User: The target is an IraD/Gp25-like domain-containing protein from Lachnospiraceae: MAVVFVGFDYMNEEIVAEIKRNVTALLETPEGSCPGDRAYGISFDFVDMPINVAKNLAALSVIDKLEVYEPRVELKEITTETDLESGHLKNIYLIGPNKDYEETEADEE

The starting binder is this nanobody: QVQLAESGGGLVQPGGSLRLSCSASGGSTLPRVLGWYRQAPGKQRELVASIIDGKNPITNYADSVKGRFTISRDNVEKRVYLEMNNLKPEDTAVYYCNAIRGLTEYWGQGTQVTVSS

Backbone model:
Amino acid sequence: MAVVFVGFDYMNEEIVAEIKRNVTALLETPEGSCPGDRAYGISFDFVDMPINVAKNLAALSVIDKLEVYEPRVELKEITTETDLESGHLKNIYLIGPNKDYEETEADEE
Amino acid sequence: QVQLAESGGGLVQPGGSLRLSCSASGGSTLPRVLGWYRQAPGKQRELVASIIDGKNPITNYADSVKGRFTISRDNVEKRVYLEMNNLKPEDTAVYYCNAIRGLTEYWGQGTQVTVSS
Repeated sequence: MAVVFVGFDYMNEEIVAEIKRNVTALLETPEGSCPGDRAYGISFDFVDMPINVAKNLAALSVIDKLEVYEPRVELKEITTETDLESGHLKNIYLIGPNKDYEETEADEE
Repeated sequence: QVQLAESGGGLVQPGGSLRLSCSASGGSTLPRVLGWYRQAPGKQRELVASIIDGKNPITNYADSVKGRFTISRDNVEKRVYLEMNNLKPEDTAVYYCNAIRGLTEYWGQGTQVTVSS
């Protein structure tokens, strides 16, 4: 999974570094592998599905997990590139600031 | 179980417009992952457009249709649309509605779009 961070130029550099670490850790962790939080991480249960289906399911997982675990960001776009070494397609996830971020976990009540 | 039905296909001249519609039934809500695919004679089925519902919906388009086609969804009517403008002969294909709920993929029967003078 390849990630690009976009649109953070206005933010404090230390805060941006924290966000990048949190997002990277979340997206690189298999769901269920964290003993303290079994929901942390990304599910890969769809590996046998067609590539466009797997892309959309991965995107949905990324959207939902970012909302829970790093709400200061959101998925902006997914682009597809050919990996020159393997010849396989790879997805690039563009992650940027959450335009609707309000700093509260209770806004759904 | 989701059932999908496409409509809106037809014959149109180059430069013309069509709007495809897909109704979804078999659940209380429209699936969050929806798309349009097409298959021309002798070619593989290809993604045309997809939409993933959320606070900020994510859309994706094939390069060949960017700027000309727009995917949208109506959660109340449980429909997904494909607005096609500035149609070209190479857009001629059978267009299929697609939905994903859970790990299950659903397809419509397809609707023919023919762009010819």

How does it sit?

Expert: Mostly against a target helix. Numbering each chain sequentially, binder R32, V33, Y37, I52, I100 and E105 meet the stretch from target N52 to D64, while binder N56 and I58 reach a strand at target E74 to K76. All structures and binding changes here are computed predictions, not laboratory measurements.

User: How does R32→Y alter the way the binder recognises the target?

Expert: R32, in CDR1, rests on target L60 and forms a salt bridge with D64. Predicted recognition worsens sharply, and the candidate has no reliable pose. Tyrosine lacks the positive charge, so losing the bridge is a likely cause.

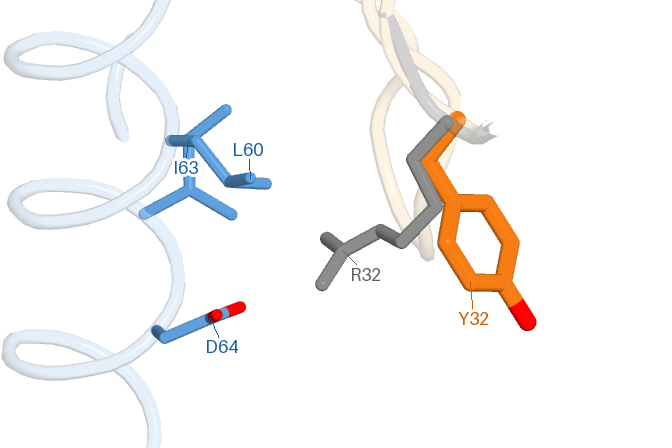
R32→Y near target L60, I63 and D64, with the old side chain gray, the new one orange and the target's residues blue. The close-ups each come from a single predicted structure, whose polar contacts are dashed; the text follows the consensus of the predictions, so the two can differ.

User: Can I order V33→I, S50→Y, L103→F and E105→S without worrying about losing binding?

Expert: V33 lies against target N56 and E105 against target V53. S50 grazes target N56, and L103 grazes target F46, M49 and L57. No, predicted binding drops steeply. With no dependable pose, the blame cannot be assigned to one edit.

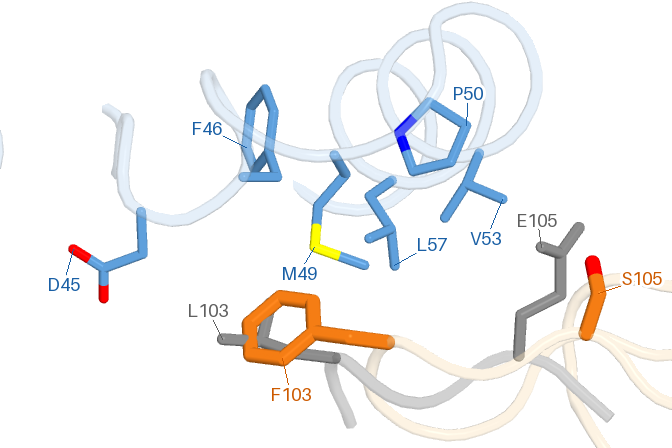
L103→F and E105→S near target F46, M49, V53 and L57.

User: Say whether S50→Q with I58→R hurts or helps binding.

Expert: In CDR2, S50 skims target N56 and I58 leans on target L75 and K76. The pair is predicted to hurt badly, leaving the placement uncertain. Arginine may put charge where a hydrophobic group fits, or glutamine may crowd the helix.

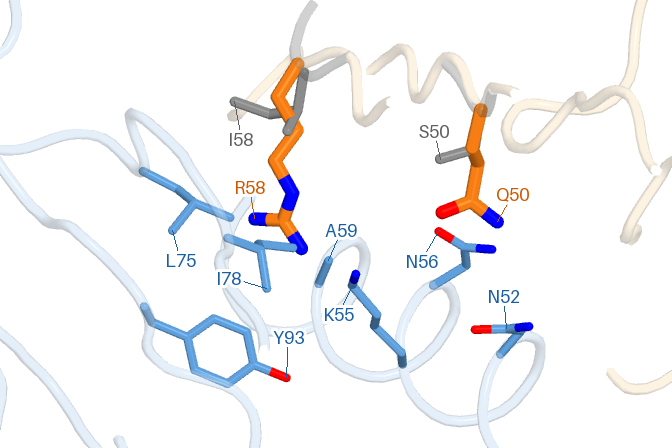
I58→R and S50→Q near target N56, L75 and I78.

User: How do K55→N and N56→R alter recognition?

Expert: Binder K55 brushes target E67, and binder N56 touches target E74. Predicted recognition is essentially unchanged, so the parent sequence stays. The new N55 hydrogen-bonds to target D100, and R56 forms salt bridges with target E74 and D100. Those gains may be offset because R56 also presses against positively charged target K99, and binder Y37 leaves target N52.

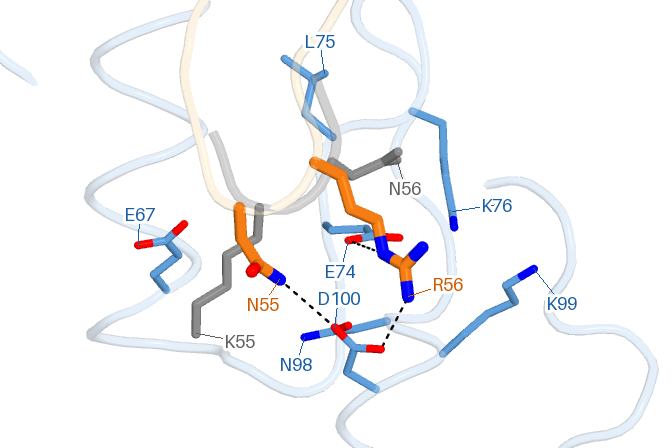
N56→R and K55→N near target E74, K99 and D100.

User: Can I order I52→L with G102→F and keep binding?

Expert: I52, in CDR2, contacts target I63, while G102, in CDR3, just reaches target L57. No, binding is expected to drop. L52 meets target N56 instead, and F102 finds no stable partner. Binder V33 gains target L60, but Y37 loses target N52 and I58 loses target K76, suggesting a shift to a poorer fit.

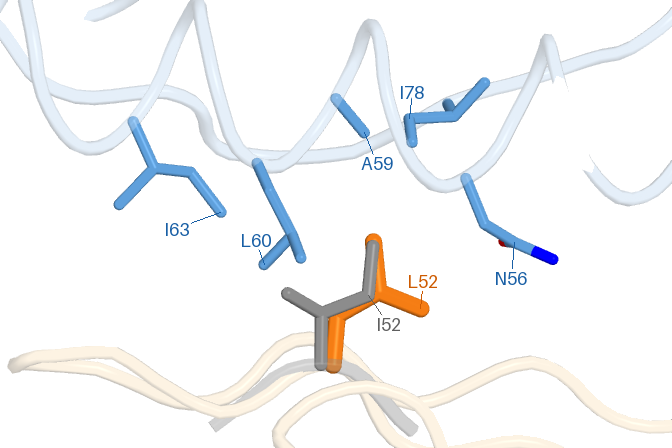
I52→L near target N56, L60 and I63.

User: Do N56→R, I58→M, G102→L and E105→Y hurt or help?

Expert: Binder N56 and I58 cover target E74 to K76, G102 grazes target L57, and E105 touches target V53. They hurt greatly in the prediction, and no credible pose emerges. N56→R is tolerated alongside K55→N, which casts suspicion on the other three without singling one out.

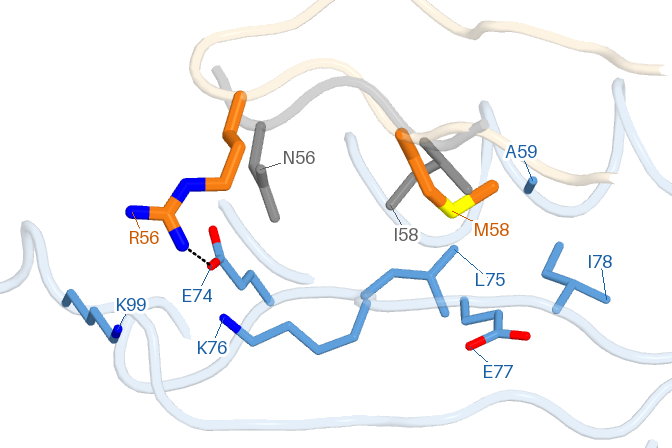
I58→M and N56→R near target E74, L75 and K76.

User: What do G54→A and I100→V do to recognition?

Expert: G54, in CDR2, has no lasting contact, and I100, in CDR3, sits on target V53 and L57. Predicted recognition improves, and this candidate becomes the parent sequence. A54 reaches target I63, while V100 keeps both partners. Binder Y37 gives way to L47 on target N52, S50 hydrogen-bonds to target N56, and L103 meets target D45. Adding a methyl in one place and trimming one elsewhere may seat the binder better, though neither edit is isolated.

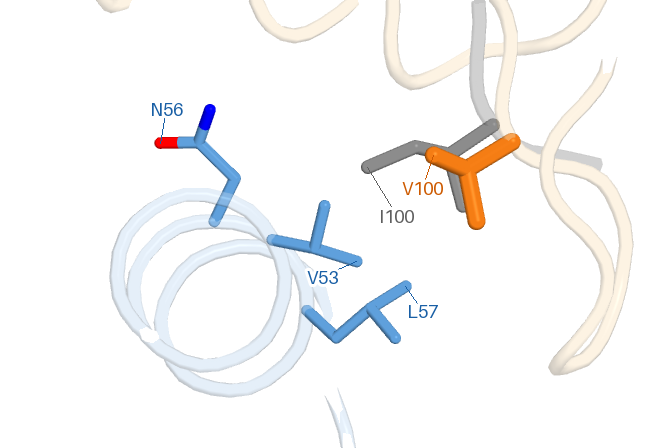
I100→V near target V53, N56 and L57.

User: Can I order R32→Y with S50→N without losing binding?

Expert: R32 holds target L60 and D64, and S50 now has its hydrogen bond to target N56. No, predicted binding falls far below the parent sequence's, with no trustworthy pose. R32→Y is damaging alone, so this says little about S50→N.

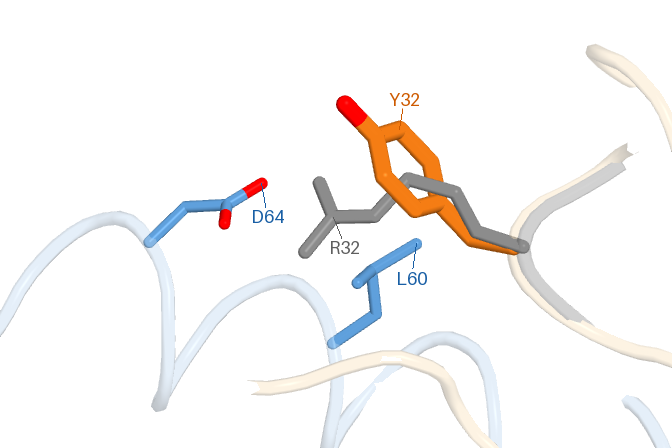
R32→Y near target L60 and D64.

User: Say whether V33→Y with I58→Y hurts or helps.

Expert: V33 touches target N56, and I58 now spans target L75, K76 and I78. The pair severely hurts modelled binding. The pose is unresolved, but aromatic rings may be too bulky at one or both sites.

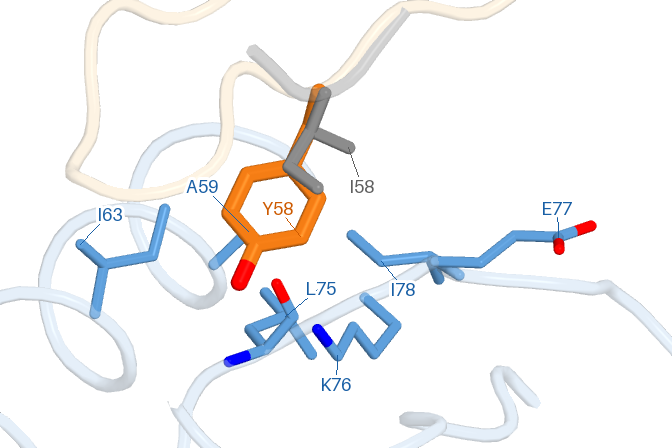
I58→Y near target L75, K76 and I78.

User: How do R32→V, K55→N, N56→Y and I58→W alter recognition?

Expert: Binder R32 and K55 form salt bridges with target D64 and D100, respectively. Binder N56 skims the target strand on which I58 rests. Predicted recognition becomes much worse, with no settled placement. Removing both bridging charges could explain it, as could two large rings beside the strand.

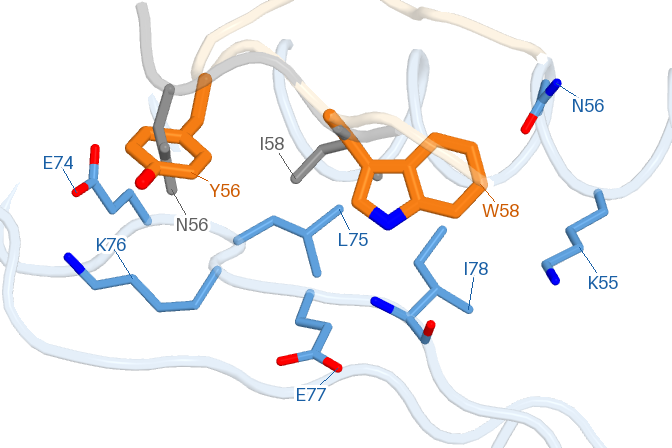
I58→W and N56→Y near target E74, L75, K76 and I78.

User: Can I order E105→Q without worrying about binding?

Expert: E105, in CDR3, lies against target V53. Yes, binding is predicted to hold steady, though the edit is not carried forward. The similarly shaped Q105 makes the same contact, so the negative charge seems dispensable.

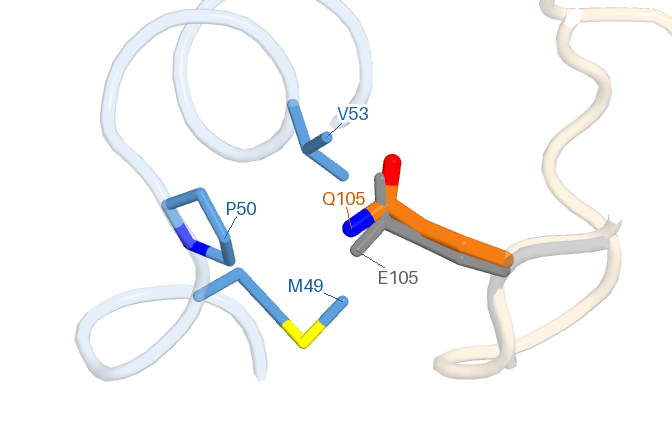
E105→Q near target M49, P50 and V53.

User: Does V33→I alone hurt or help?

Expert: V33 rests on target N56. The edit helps predicted binding and joins the parent sequence. I33 keeps that contact and adds target L57 and L60, so its extra carbon probably fills a hydrophobic gap. The earlier candidate containing V33→I shows how a useful edit can be hidden in a poor combination.

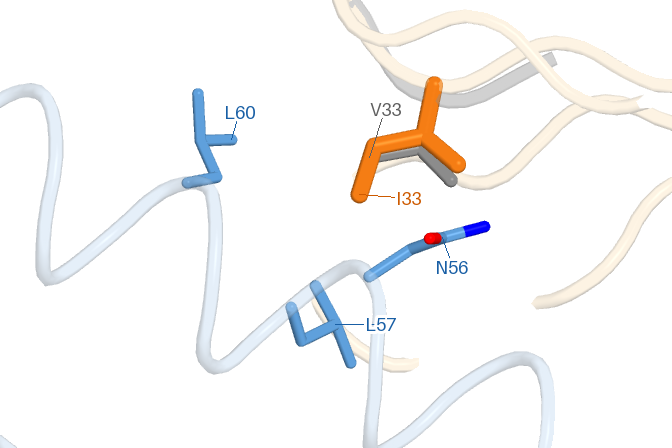
V33→I near target N56, L57 and L60.

User: How does recognition respond to R32→G, I33→Y, N56→P and L103→F?

Expert: R32 bridges to target D64, and I33 covers target N56, L57 and L60. Binder N56 hydrogen-bonds to the backbone of target L75, and L103 touches target D45 and F46. Computed recognition worsens drastically, leaving no reliable pose. Glycine cannot form the bridge, and proline cannot donate a hydrogen bond, so several losses may combine.

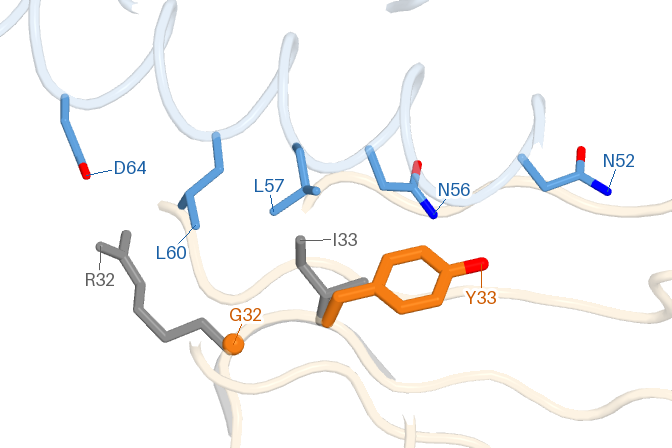
I33→Y and R32→G near target N56, L57, L60 and D64.

User: Can I order I33→F, K55→E, I58→M and G102→D and keep binding?

Expert: I33 sits on the target helix and I58 on the strand. Binder K55 pairs with target D100, and G102 brushes target L57. No, a large drop is predicted, and the placement is unclear. Glutamate could repel target D100, and aspartate would poorly suit a leucine neighbour, but no edit is isolated.

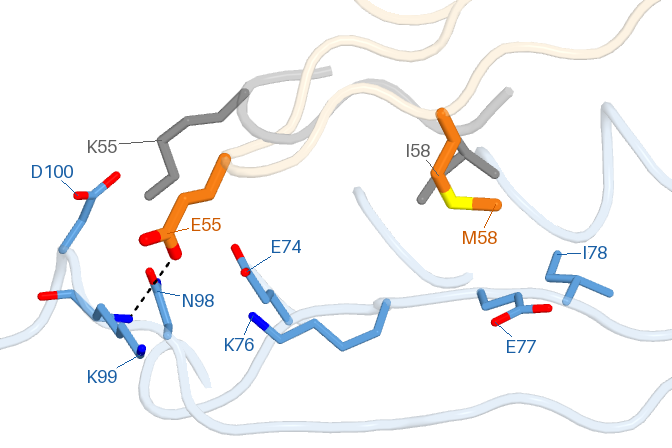
I58→M and K55→E near target K76, I78 and D100.

User: Say whether T29→P, I52→V, R101→L and E105→Q hurt or help.

Expert: T29 and R101 have no persistent target contact. I52 now touches target N56 and L60, and E105 touches target V53. Together the edits help predicted binding, and all enter the parent sequence. V52 and Q105 keep those partners, P29 and L101 gain none, and binder I58 loses target I78. The contacts do not explain the gain, although proline might stiffen CDR1.

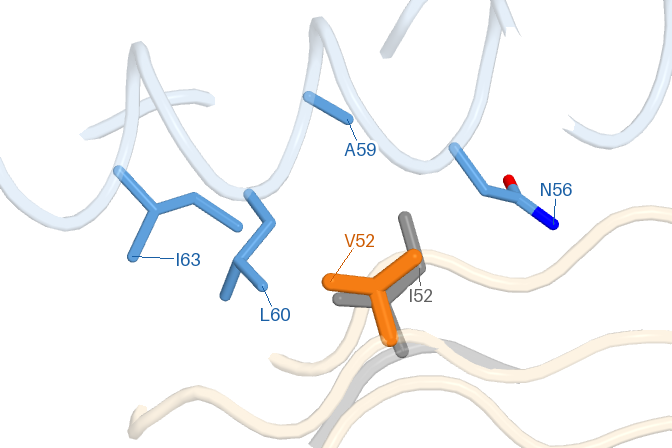
I52→V near target N56, A59, L60 and I63.

User: How does I33→S alter recognition?

Expert: I33 lies across target N56, L57 and L60. Predicted recognition worsens, so isoleucine stays. S33 only grazes target N56 and L60, and binder N56 loses its hydrogen bond to target L75. Small, polar serine probably leaves the leucines poorly covered, consistent with isoleucine outdoing valine.

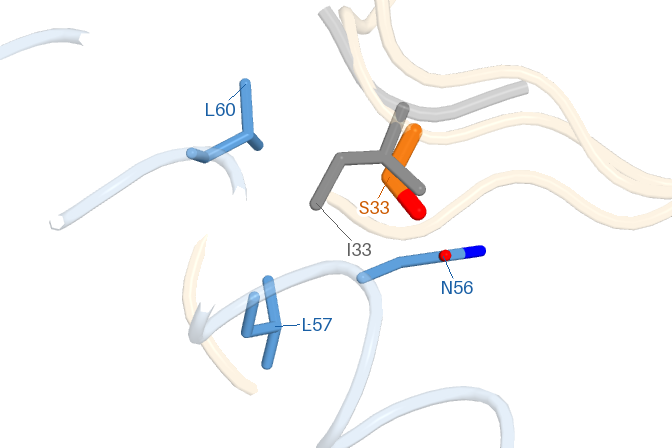
I33→S near target N56, L57 and L60.

User: Which candidate is best overall?

Expert: The one carrying T29→P, V33→I, I52→V, G54→A, I100→V, R101→L and E105→Q, which has a confidently modelled interface and is predicted to bind far better than the start: QVQLAESGGGLVQPGGSLRLSCSASGGSPLPRILGWYRQAPGKQRELVASIVDAKNPITNYADSVKGRFTISRDNVEKRVYLEMNNLKPEDTAVYYCNAVLGLTQYWGQGTQVTVSS

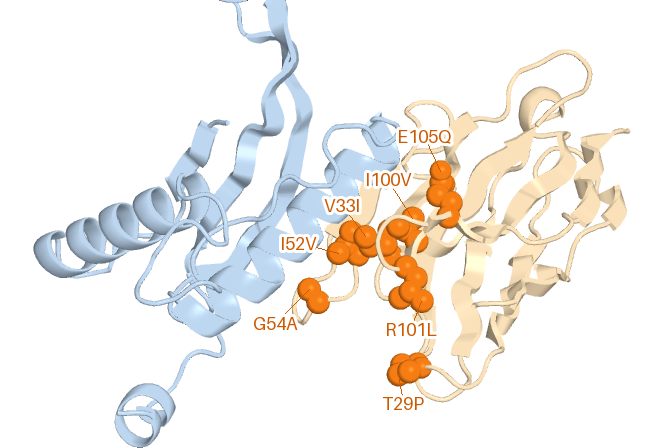
The final complex, with the target pale blue, the binder pale orange and side chains that differ from the start as orange spheres.

User: What does this target want from a binder?

Expert: The predictions favor compact aliphatic side chains along the target helix: binder I33 on target L57 and L60, V52 on target L60, A54 on target I63, and V100 on target V53 and L57. Binder I58 on target L75 and K76, L103 on target F46, and L47 on target N52 extend that surface, while position 105 accepts glutamate or glutamine.

They also favor positive binder residues facing target acids, above all R32 opposite D64. Binder K55, opposite target D100, appears more replaceable. Small polar side chains supply hydrogen bonds: binder S50 to target N56, binder N60 to target K55 and N56, and binder N56 to the backbone of target L75.

The clearest things to avoid are tyrosine at binder position 32 and serine at 33. Aromatics at 33 and replacements of S50 or I58 also accompany large predicted losses, but they occur only in combinations, so those warnings are less certain.